The target was the bacterial secretory immunoglobulin A-binding protein EsiB.

Target sequence: MQMPSDDSLARRIESLRFAAEDGHVESMFLLGTAYAQGKGVPRDDALAARWFHQAARKGHARARTSLAYLYSVGRGVRRDPVLAYVLLSQAVAEGDPLARDLIVRLRRCLTPQQLKEAEKRVAKQLAGTR

Starting nanobody, numbered sequentially along the chain: QVQLQESGGGLVQAGGSLRLSCAASERMGSIAVMGWFRQGPGKEREFAAAIIWSGGSTYYADSVKGRFTISRDNDKNTVYLQMNSLKPDDTAVYYCAAVESNIFGSVSDEYSYDYWGQGTQVTVSS

Co-folded model of the target and the binder:
Amino acid sequence: MQMPSDDSLARRIESLRFAAEDGHVESMFLLGTAYAQGKGVPRDDALAARWFHQAARKGHARARTSLAYLYSVGRGVRRDPVLAYVLLSQAVAEGDPLARDLIVRLRRCLTPQQLKEAEKRVAKQLAGTR
Amino acid sequence: QVQLQESGGGLVQAGGSLRLSCAASERMGSIAVMGWFRQGPGKEREFAAAIIWSGGSTYYADSVKGRFTISRDNDKNTVYLQMNSLKPDDTAVYYCAAVESNIFGSVSDEYSYDYWGQGTQVTVSS
């Protein structure tokens, strides 16, 4: 069997919930991905965003990228492409190569005004961390 | 539905090299990921390598870093796994895997991939 079965997915979701509720950061991220895609659970973008946020707060770079995408398109959260850019900038700094690809794409979708605001917020963030 | 066809497996002596190919039946989008997993005798399937399609960022399991190289050919919708300095421990069935978007996934997590090849056997003799 090359692909996981429905039974395997159900057991995986149960295990992820237990571990995420116990504070395991990778499990928070993976549970978020399951909700965002409806894999083993009904799709729930709001719940996905909450789990990604929890993982991102604990330093999970890919979770920050995933959360940024949700903001960029308004899935489970109010659309906020400026915040999405700021989050992707943080994820790039944390070393997520997918964030490097996505920030280029997002930049092309921002208005000049939005880009100016996003870069201002990124610059303040960098100045504040010195 | 994306279909994946692996080729290039076989028998090789320790220290030798082998190159696997995986052709996708459809053009891969820019944020797609293709990768390789392997399952040795009596072992669980494990991540080996992956590449994000448009940016070309590559990922490797620690056990293969420096010996395996993943690459792609956009025109042929194909990824390659160049395997050098092969060891008996590299003996496994190698599976190609793909997903159209890895925004909600991890390259090393088999559950993040939606499409799978049938596998190709690699046997490394001492």

The structures and outcomes below all come from computed predictions of the interface, and no affinity was measured.

The first trial changed the binder's isoleucine 31 to lysine in CDR1 and phenylalanine 104 to tryptophan in CDR3. Carrying both, the binder was predicted to bind far worse than the baseline, here the starting design. Lys31 leaned more firmly on the target's Leu102, and Trp104 occupied the same target pocket as phenylalanine, lined by Thr33, Ala36, Gln37, Phe52, Ser66, Tyr69, Leu70 and Arg75. The contacts did not explain the loss, though the bigger ring may have fitted poorly, or the lysine may have been repelled by the target's Arg105.

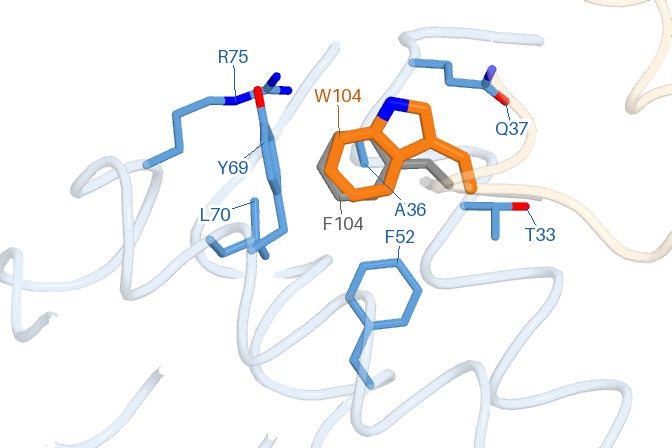
Phenylalanine 104 to tryptophan, with the old side chain gray, the new one orange, and target residues including Phe52, Tyr69 and Leu70 blue. Each close-up shows one of several predicted models, with close polar atoms joined by dashes; the text goes by what most predictions agree on, which may be fewer bonds.

Trial 2 changed glycine 55 to serine in CDR2 and serine 106 to leucine in CDR3. Incorporating them left predicted affinity about the same. Leu106 settled against the target's Glu26, Phe29 and Leu30, a patch that serine had only grazed, while position 55 lost a faint contact with the target's Asp101. Covering more surface brought no net benefit, and neither substitution was kept.

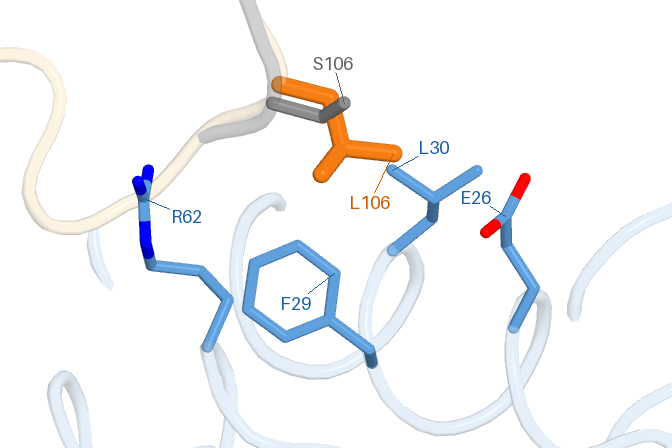
Serine 106 to leucine, beside the target's Glu26, Phe29, Leu30 and Arg62.

Trial 3 changed isoleucine 103 to leucine and tyrosine 111 to phenylalanine, both in CDR3. The computed outcome against the baseline was a large loss. Ile103 had rested on the target's Tyr69 and Leu102 and hydrogen bonded through its backbone to Ser66, whereas leucine lay against Leu98 instead. Phe111, lacking the hydroxyl, lost the hydrogen bond to the target's Ser8, along with packing on Pro4 and Leu9. Both swaps looked conservative, yet either could have done the damage.

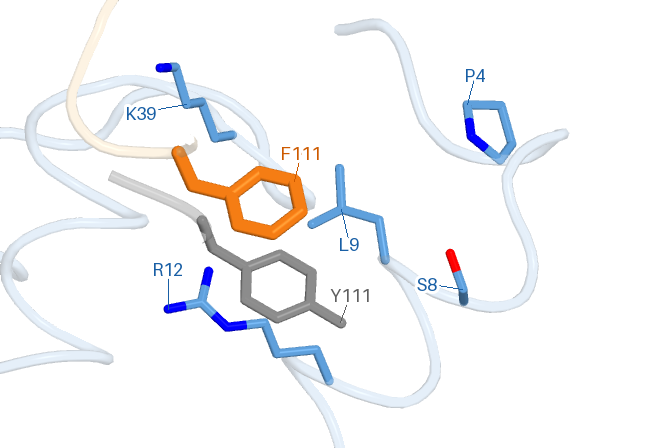
Tyrosine 111 to phenylalanine, with the target's Pro4, Ser8, Leu9, Arg12 and Lys39.

Trial 4 changed only isoleucine 31 to leucine. Modelled with the target, this variant appeared to be a stronger binder. Isoleucine had just brushed the target's Leu102, but leucine packed against both Leu102 and Arg105, probably because branching farther from the backbone put its bulk within reach of that helix. In CDR2, Ser54 also gained a hydrogen bond to the target's Asp101, and Ser57 met its Pro97. This became the baseline.

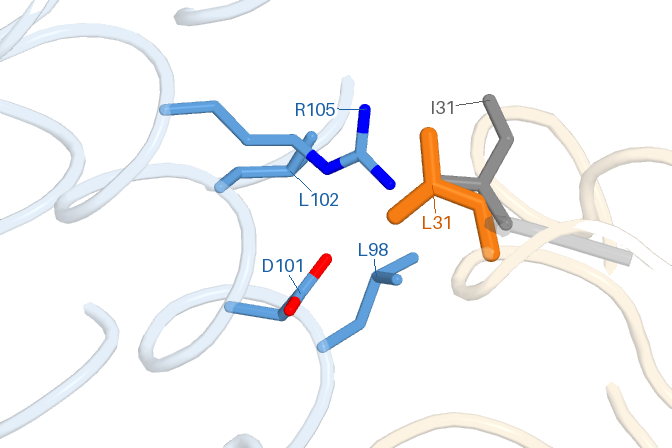
Isoleucine 31 to leucine, near the target's Leu98, Asp101, Leu102 and Arg105.

Trial 5 changed aspartate 109 to tyrosine and tyrosine 111 to glycine in CDR3. The pair hurt predicted binding badly. Tyr109 still lay on the target's Leu30 but could not replace the aspartate's salt bridge to Arg12. Glycine left position 111 without any lasting contact, and the binder's Asp114 lost its salt bridge to the target's Lys39. New contacts around CDR2 evidently did not compensate.

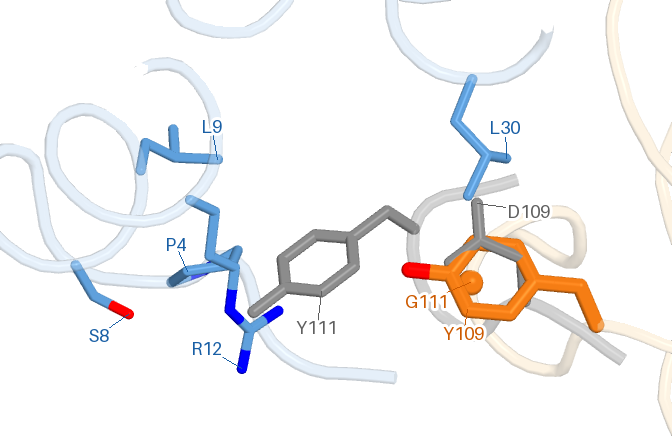
Tyrosine 111 to glycine and aspartate 109 to tyrosine, with the target's Pro4, Ser8, Leu9, Arg12 and Leu30.

Trial 6 changed leucine 31 to glycine and, in CDR3, serine 101 to leucine. With these, the binder was expected to bind far worse than the baseline. Gly31 gave up the packing against the target's Leu102 and Arg105, and the binder's Ile103 also came off Leu102. Leu101 offered only a glancing touch on the target's Leu98, apparently a poor exchange.

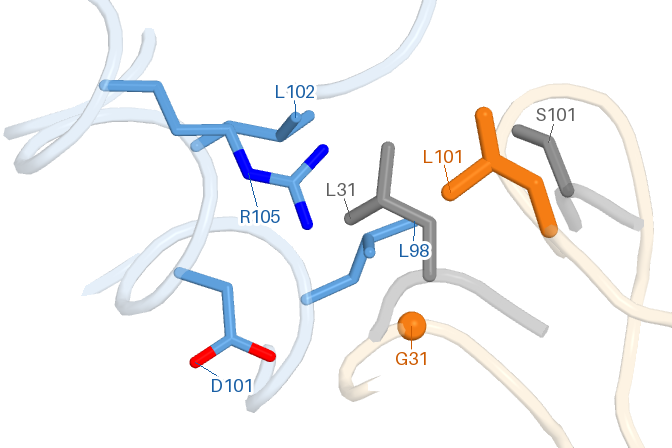
Leucine 31 to glycine and serine 101 to leucine, with the target's Leu98, Asp101, Leu102 and Arg105.

Trial 7 changed isoleucine 103 to arginine and tyrosine 111 to valine. Introducing them sharply reduced predicted affinity. The complex could not be modelled reliably, so there were no new contacts to read. Plausibly, arginine's charge was unwelcome against the target's Tyr69 and Leu102, and valine was too short to do the tyrosine's job.

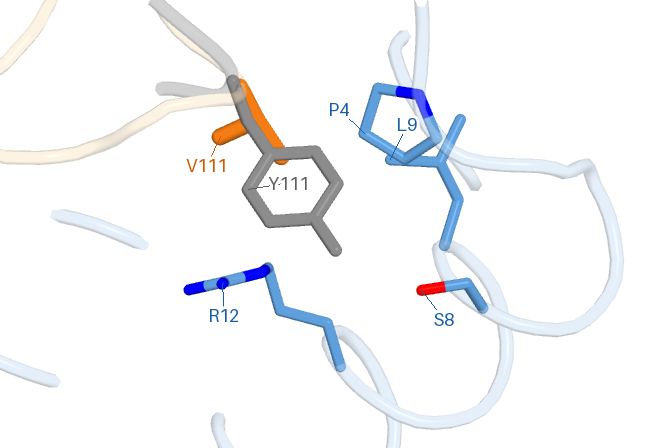
Tyrosine 111 to valine, with the target's Pro4, Ser8, Leu9 and Arg12.

Trial 8 changed glutamate 100 to methionine and valine 107 to threonine in CDR3. Relative to the baseline, the predicted result was a gain. Neither position held a steady contact with the target before or after. However, the binder's Leu31 now reached the target's Leu98, and its Ile52 reached Pro97, which suggested an indirect effect on how the loops sat. Both substitutions were carried forward.

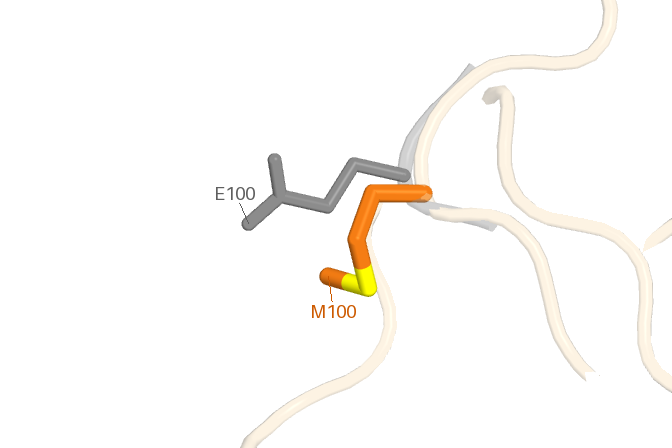
Glutamate 100 to methionine, with no target residue close enough to be drawn.

Trial 9 changed threonine 107 back to valine. In the modelled complex, this variant seemed about as good a binder as the baseline. Neither side chain engaged the target. Since undoing this substitution cost essentially nothing, the previous gain most likely came from Met100. The baseline kept Thr107.

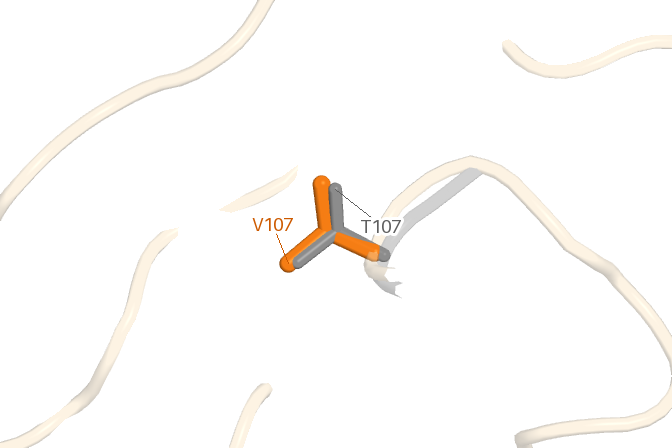
Threonine 107 to valine, with no target residue near enough to show.

Trial 10 changed isoleucine 103 to tyrosine. The substitution greatly harmed computed binding. Tyr103 preserved the backbone hydrogen bond to the target's Ser66 and the packing on Tyr69 and Leu102. Elsewhere, though, the binder's Leu31, Ile52 and Ser54 lost contacts with the target's Leu98, Pro97 and Asp101, respectively, while its Tyr59 picked up Arg62 and Pro97. The bulky ring may have kept its own partners by pushing neighboring loops out of position.

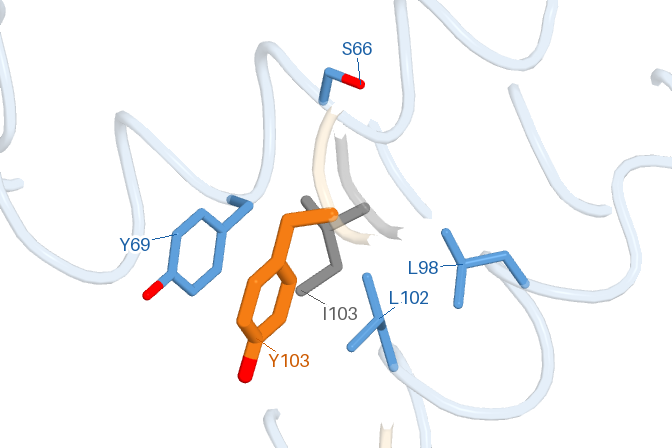
Isoleucine 103 to tyrosine, among the target's Ser66, Tyr69, Leu98 and Leu102.

Trial 11 changed phenylalanine 104 to leucine and serine 112 to arginine in CDR3. According to the prediction, this variant bound far worse than the baseline. No trustworthy binding arrangement emerged, so any explanation is tentative. Leucine may have underfilled the phenylalanine's pocket, and arginine put a positive charge where serine had lightly touched the target's Lys39.

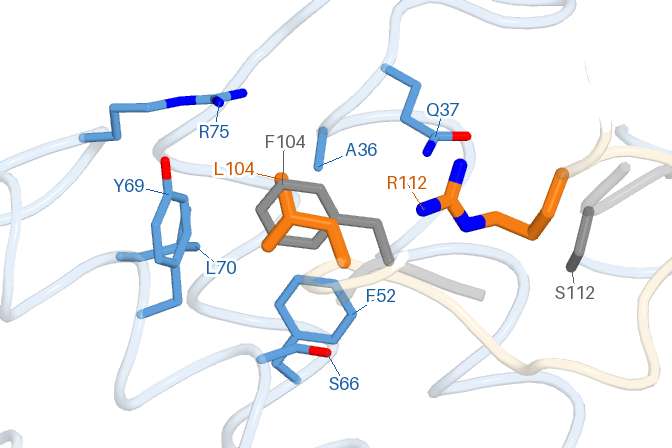
Phenylalanine 104 to leucine and serine 112 to arginine, with target residues including Phe52, Tyr69 and Leu70.

Trial 12 changed serine 30 to alanine in CDR1 and tyrosine 111 to phenylalanine. Carrying these, the binder was predicted to bind worse than the baseline. Each substitution removed a hydroxyl, and hydrogen bonds went with them, to the target's Arg105 and Ser8 respectively. This time Phe111 kept its packing on the target's Pro4, Leu9 and Arg12. That, along with the intact Ile103, may be why the loss was milder than in trial 3.

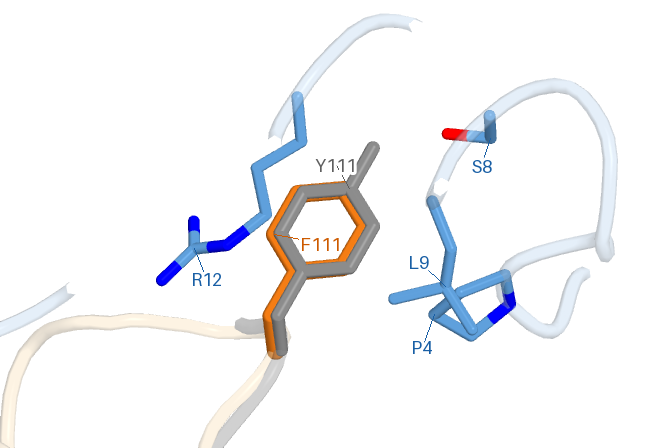
Tyrosine 111 to phenylalanine, beside the target's Pro4, Ser8, Leu9 and Arg12.

Trial 13 changed isoleucine 52 to threonine in CDR2 and tyrosine 111 to arginine. Incorporating them lowered expected affinity by a wide margin. The smaller, more polar Thr52 let go of the target's Pro97. Arg111 lost the tyrosine's packing and hydrogen bonds and sat close to the target's Arg12, where repulsion between like charges probably added to the cost.

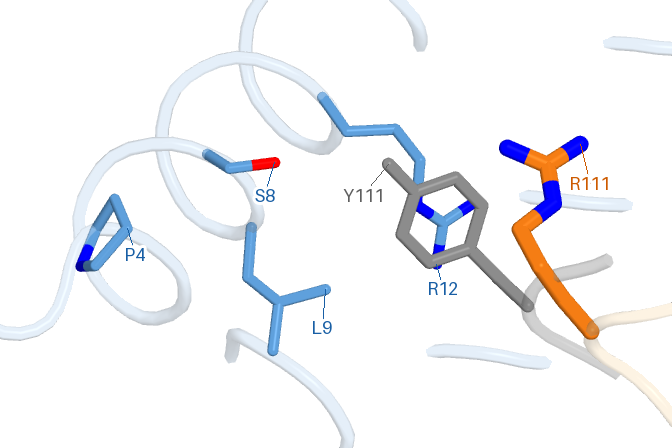
Tyrosine 111 to arginine, with the target's Pro4, Ser8, Leu9 and Arg12.

Trial 14 changed serine 54 to glycine and serine 57 to threonine in CDR2. Compared with the baseline, the computed outcome was a gain. Thr57 stayed on the target's Pro97, now with an extra methyl group. Gly54 gave up the hydrogen bond to the target's Asp101, but that aspartate gained one from the binder's Ser30, plus packing from Leu31. The pair may have let CDR1 settle more closely, although neither substitution was tested alone. Both joined the baseline.

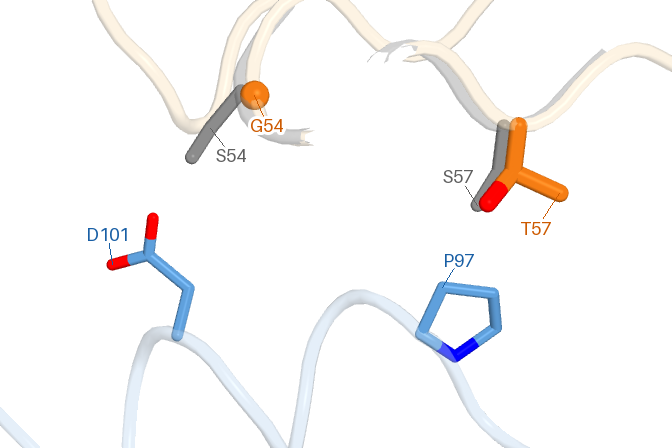
Serine 57 to threonine and serine 54 to glycine, with the target's Pro97 and Asp101.

Trial 15 changed serine 30 to tyrosine and aspartate 109 to asparagine. Modelled in the complex, the variant looked like a much weaker binder. Tyr30 packed on the target's Asp101 and Arg105 but lost the hydrogen bond to Arg105. It also seemed to crowd out the binder's Leu31, which came away from Leu98, Asp101 and Arg105. Neutral Asn109 stayed against the target's Leu30 but forfeited the salt bridge to Arg12.

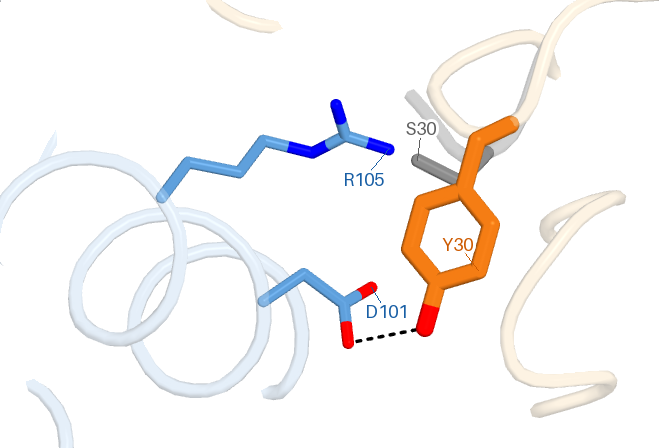
Serine 30 to tyrosine, next to the target's Asp101 and Arg105.

Trial 16 changed phenylalanine 104 to glutamate and glycine 105 to methionine in CDR3. This severely hurt predicted binding, and the binder could not be placed with confidence. Burying a carboxylate in a largely nonpolar pocket would likely be costly. Gly105 had hydrogen bonded through its backbone to the target's Arg62, and adding a side chain may have disturbed that geometry.

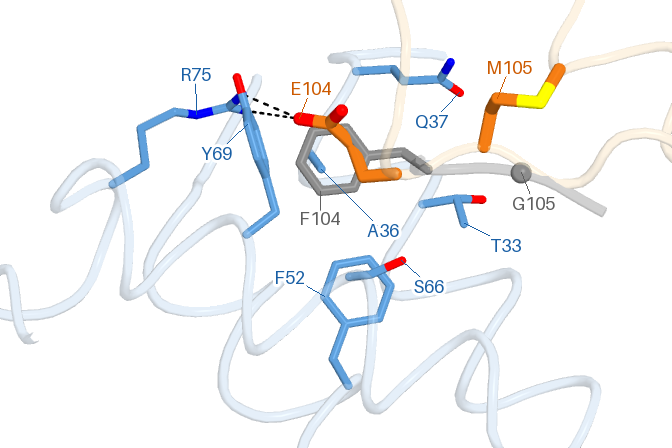
Phenylalanine 104 to glutamate and glycine 105 to methionine, with target residues including Gln37, Phe52, Tyr69 and Arg75.

Trial 17 changed asparagine 102 to leucine in CDR3. By the prediction, the variant bound much like the baseline. Asn102's backbone hydrogen bond to the target's Arg62 gave way to faint contacts with Arg62 and Leu98, suggesting that this bond was dispensable. The substitution was not kept.

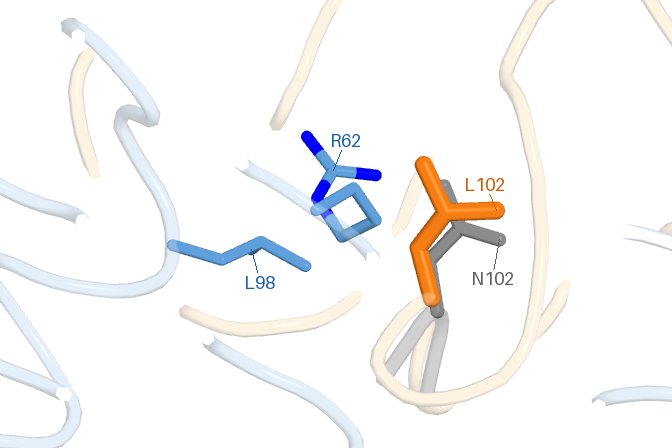
Asparagine 102 to leucine, near the target's Arg62 and Leu98.

The best design overall came from trial 14. It combined isoleucine 31 to leucine, serine 54 to glycine, serine 57 to threonine, glutamate 100 to methionine and valine 107 to threonine. It was predicted to bind far better than the starting nanobody, with a confidently modelled interface.

Final sequence: QVQLQESGGGLVQAGGSLRLSCAASERMGSLAVMGWFRQGPGKEREFAAAIIWGGGTTYYADSVKGRFTISRDNDKNTVYLQMNSLKPDDTAVYYCAAVMSNIFGSTSDEYSYDYWGQGTQVTVSS

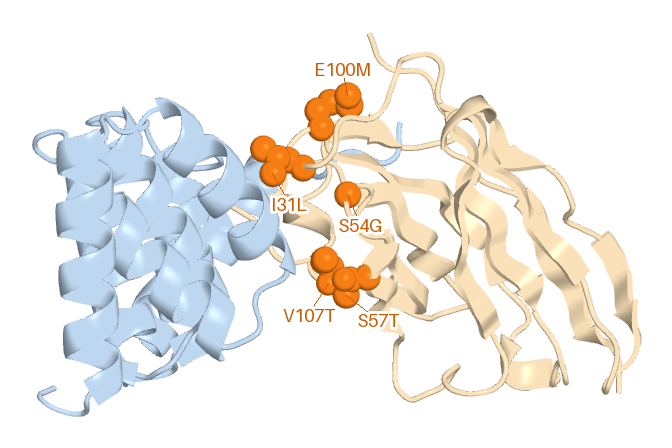
The whole final complex, with the target pale blue, the binder pale orange, and side chains that differ from the start as orange spheres.

The predictions favored a binder anchored by CDR3, with phenylalanine at 104 in the pocket around the target's Phe52, Tyr69 and Leu70, flanked by isoleucine at 103 and glycine at 105. They also favored tyrosine at 111, for both its ring and its hydroxyl, and aspartates at 109 and 114 facing the target's Arg12 and Lys39. Along the target helix from Pro97 to Arg105, the preferred binder residues were a small hydrogen-bonding serine at 30, leucine at 31, isoleucine at 52, and glycine at 54 paired with threonine at 57. Methionine at 100 seemed to help indirectly, while positions 55, 102, 106 and 107 tolerated what was tried.

The predictions argued against extra bulk at 30, 103 or 104, charge at 103 or 104, a positive side chain near the target's Arg12, and stripping the side chains from 31 or 111. Most of those warnings rest on paired substitutions, so individual blame remains uncertain. Still, every trial that altered 103, 104, 109 or 111 lost ground, and the predicted gains came from adjusting the residues around that core.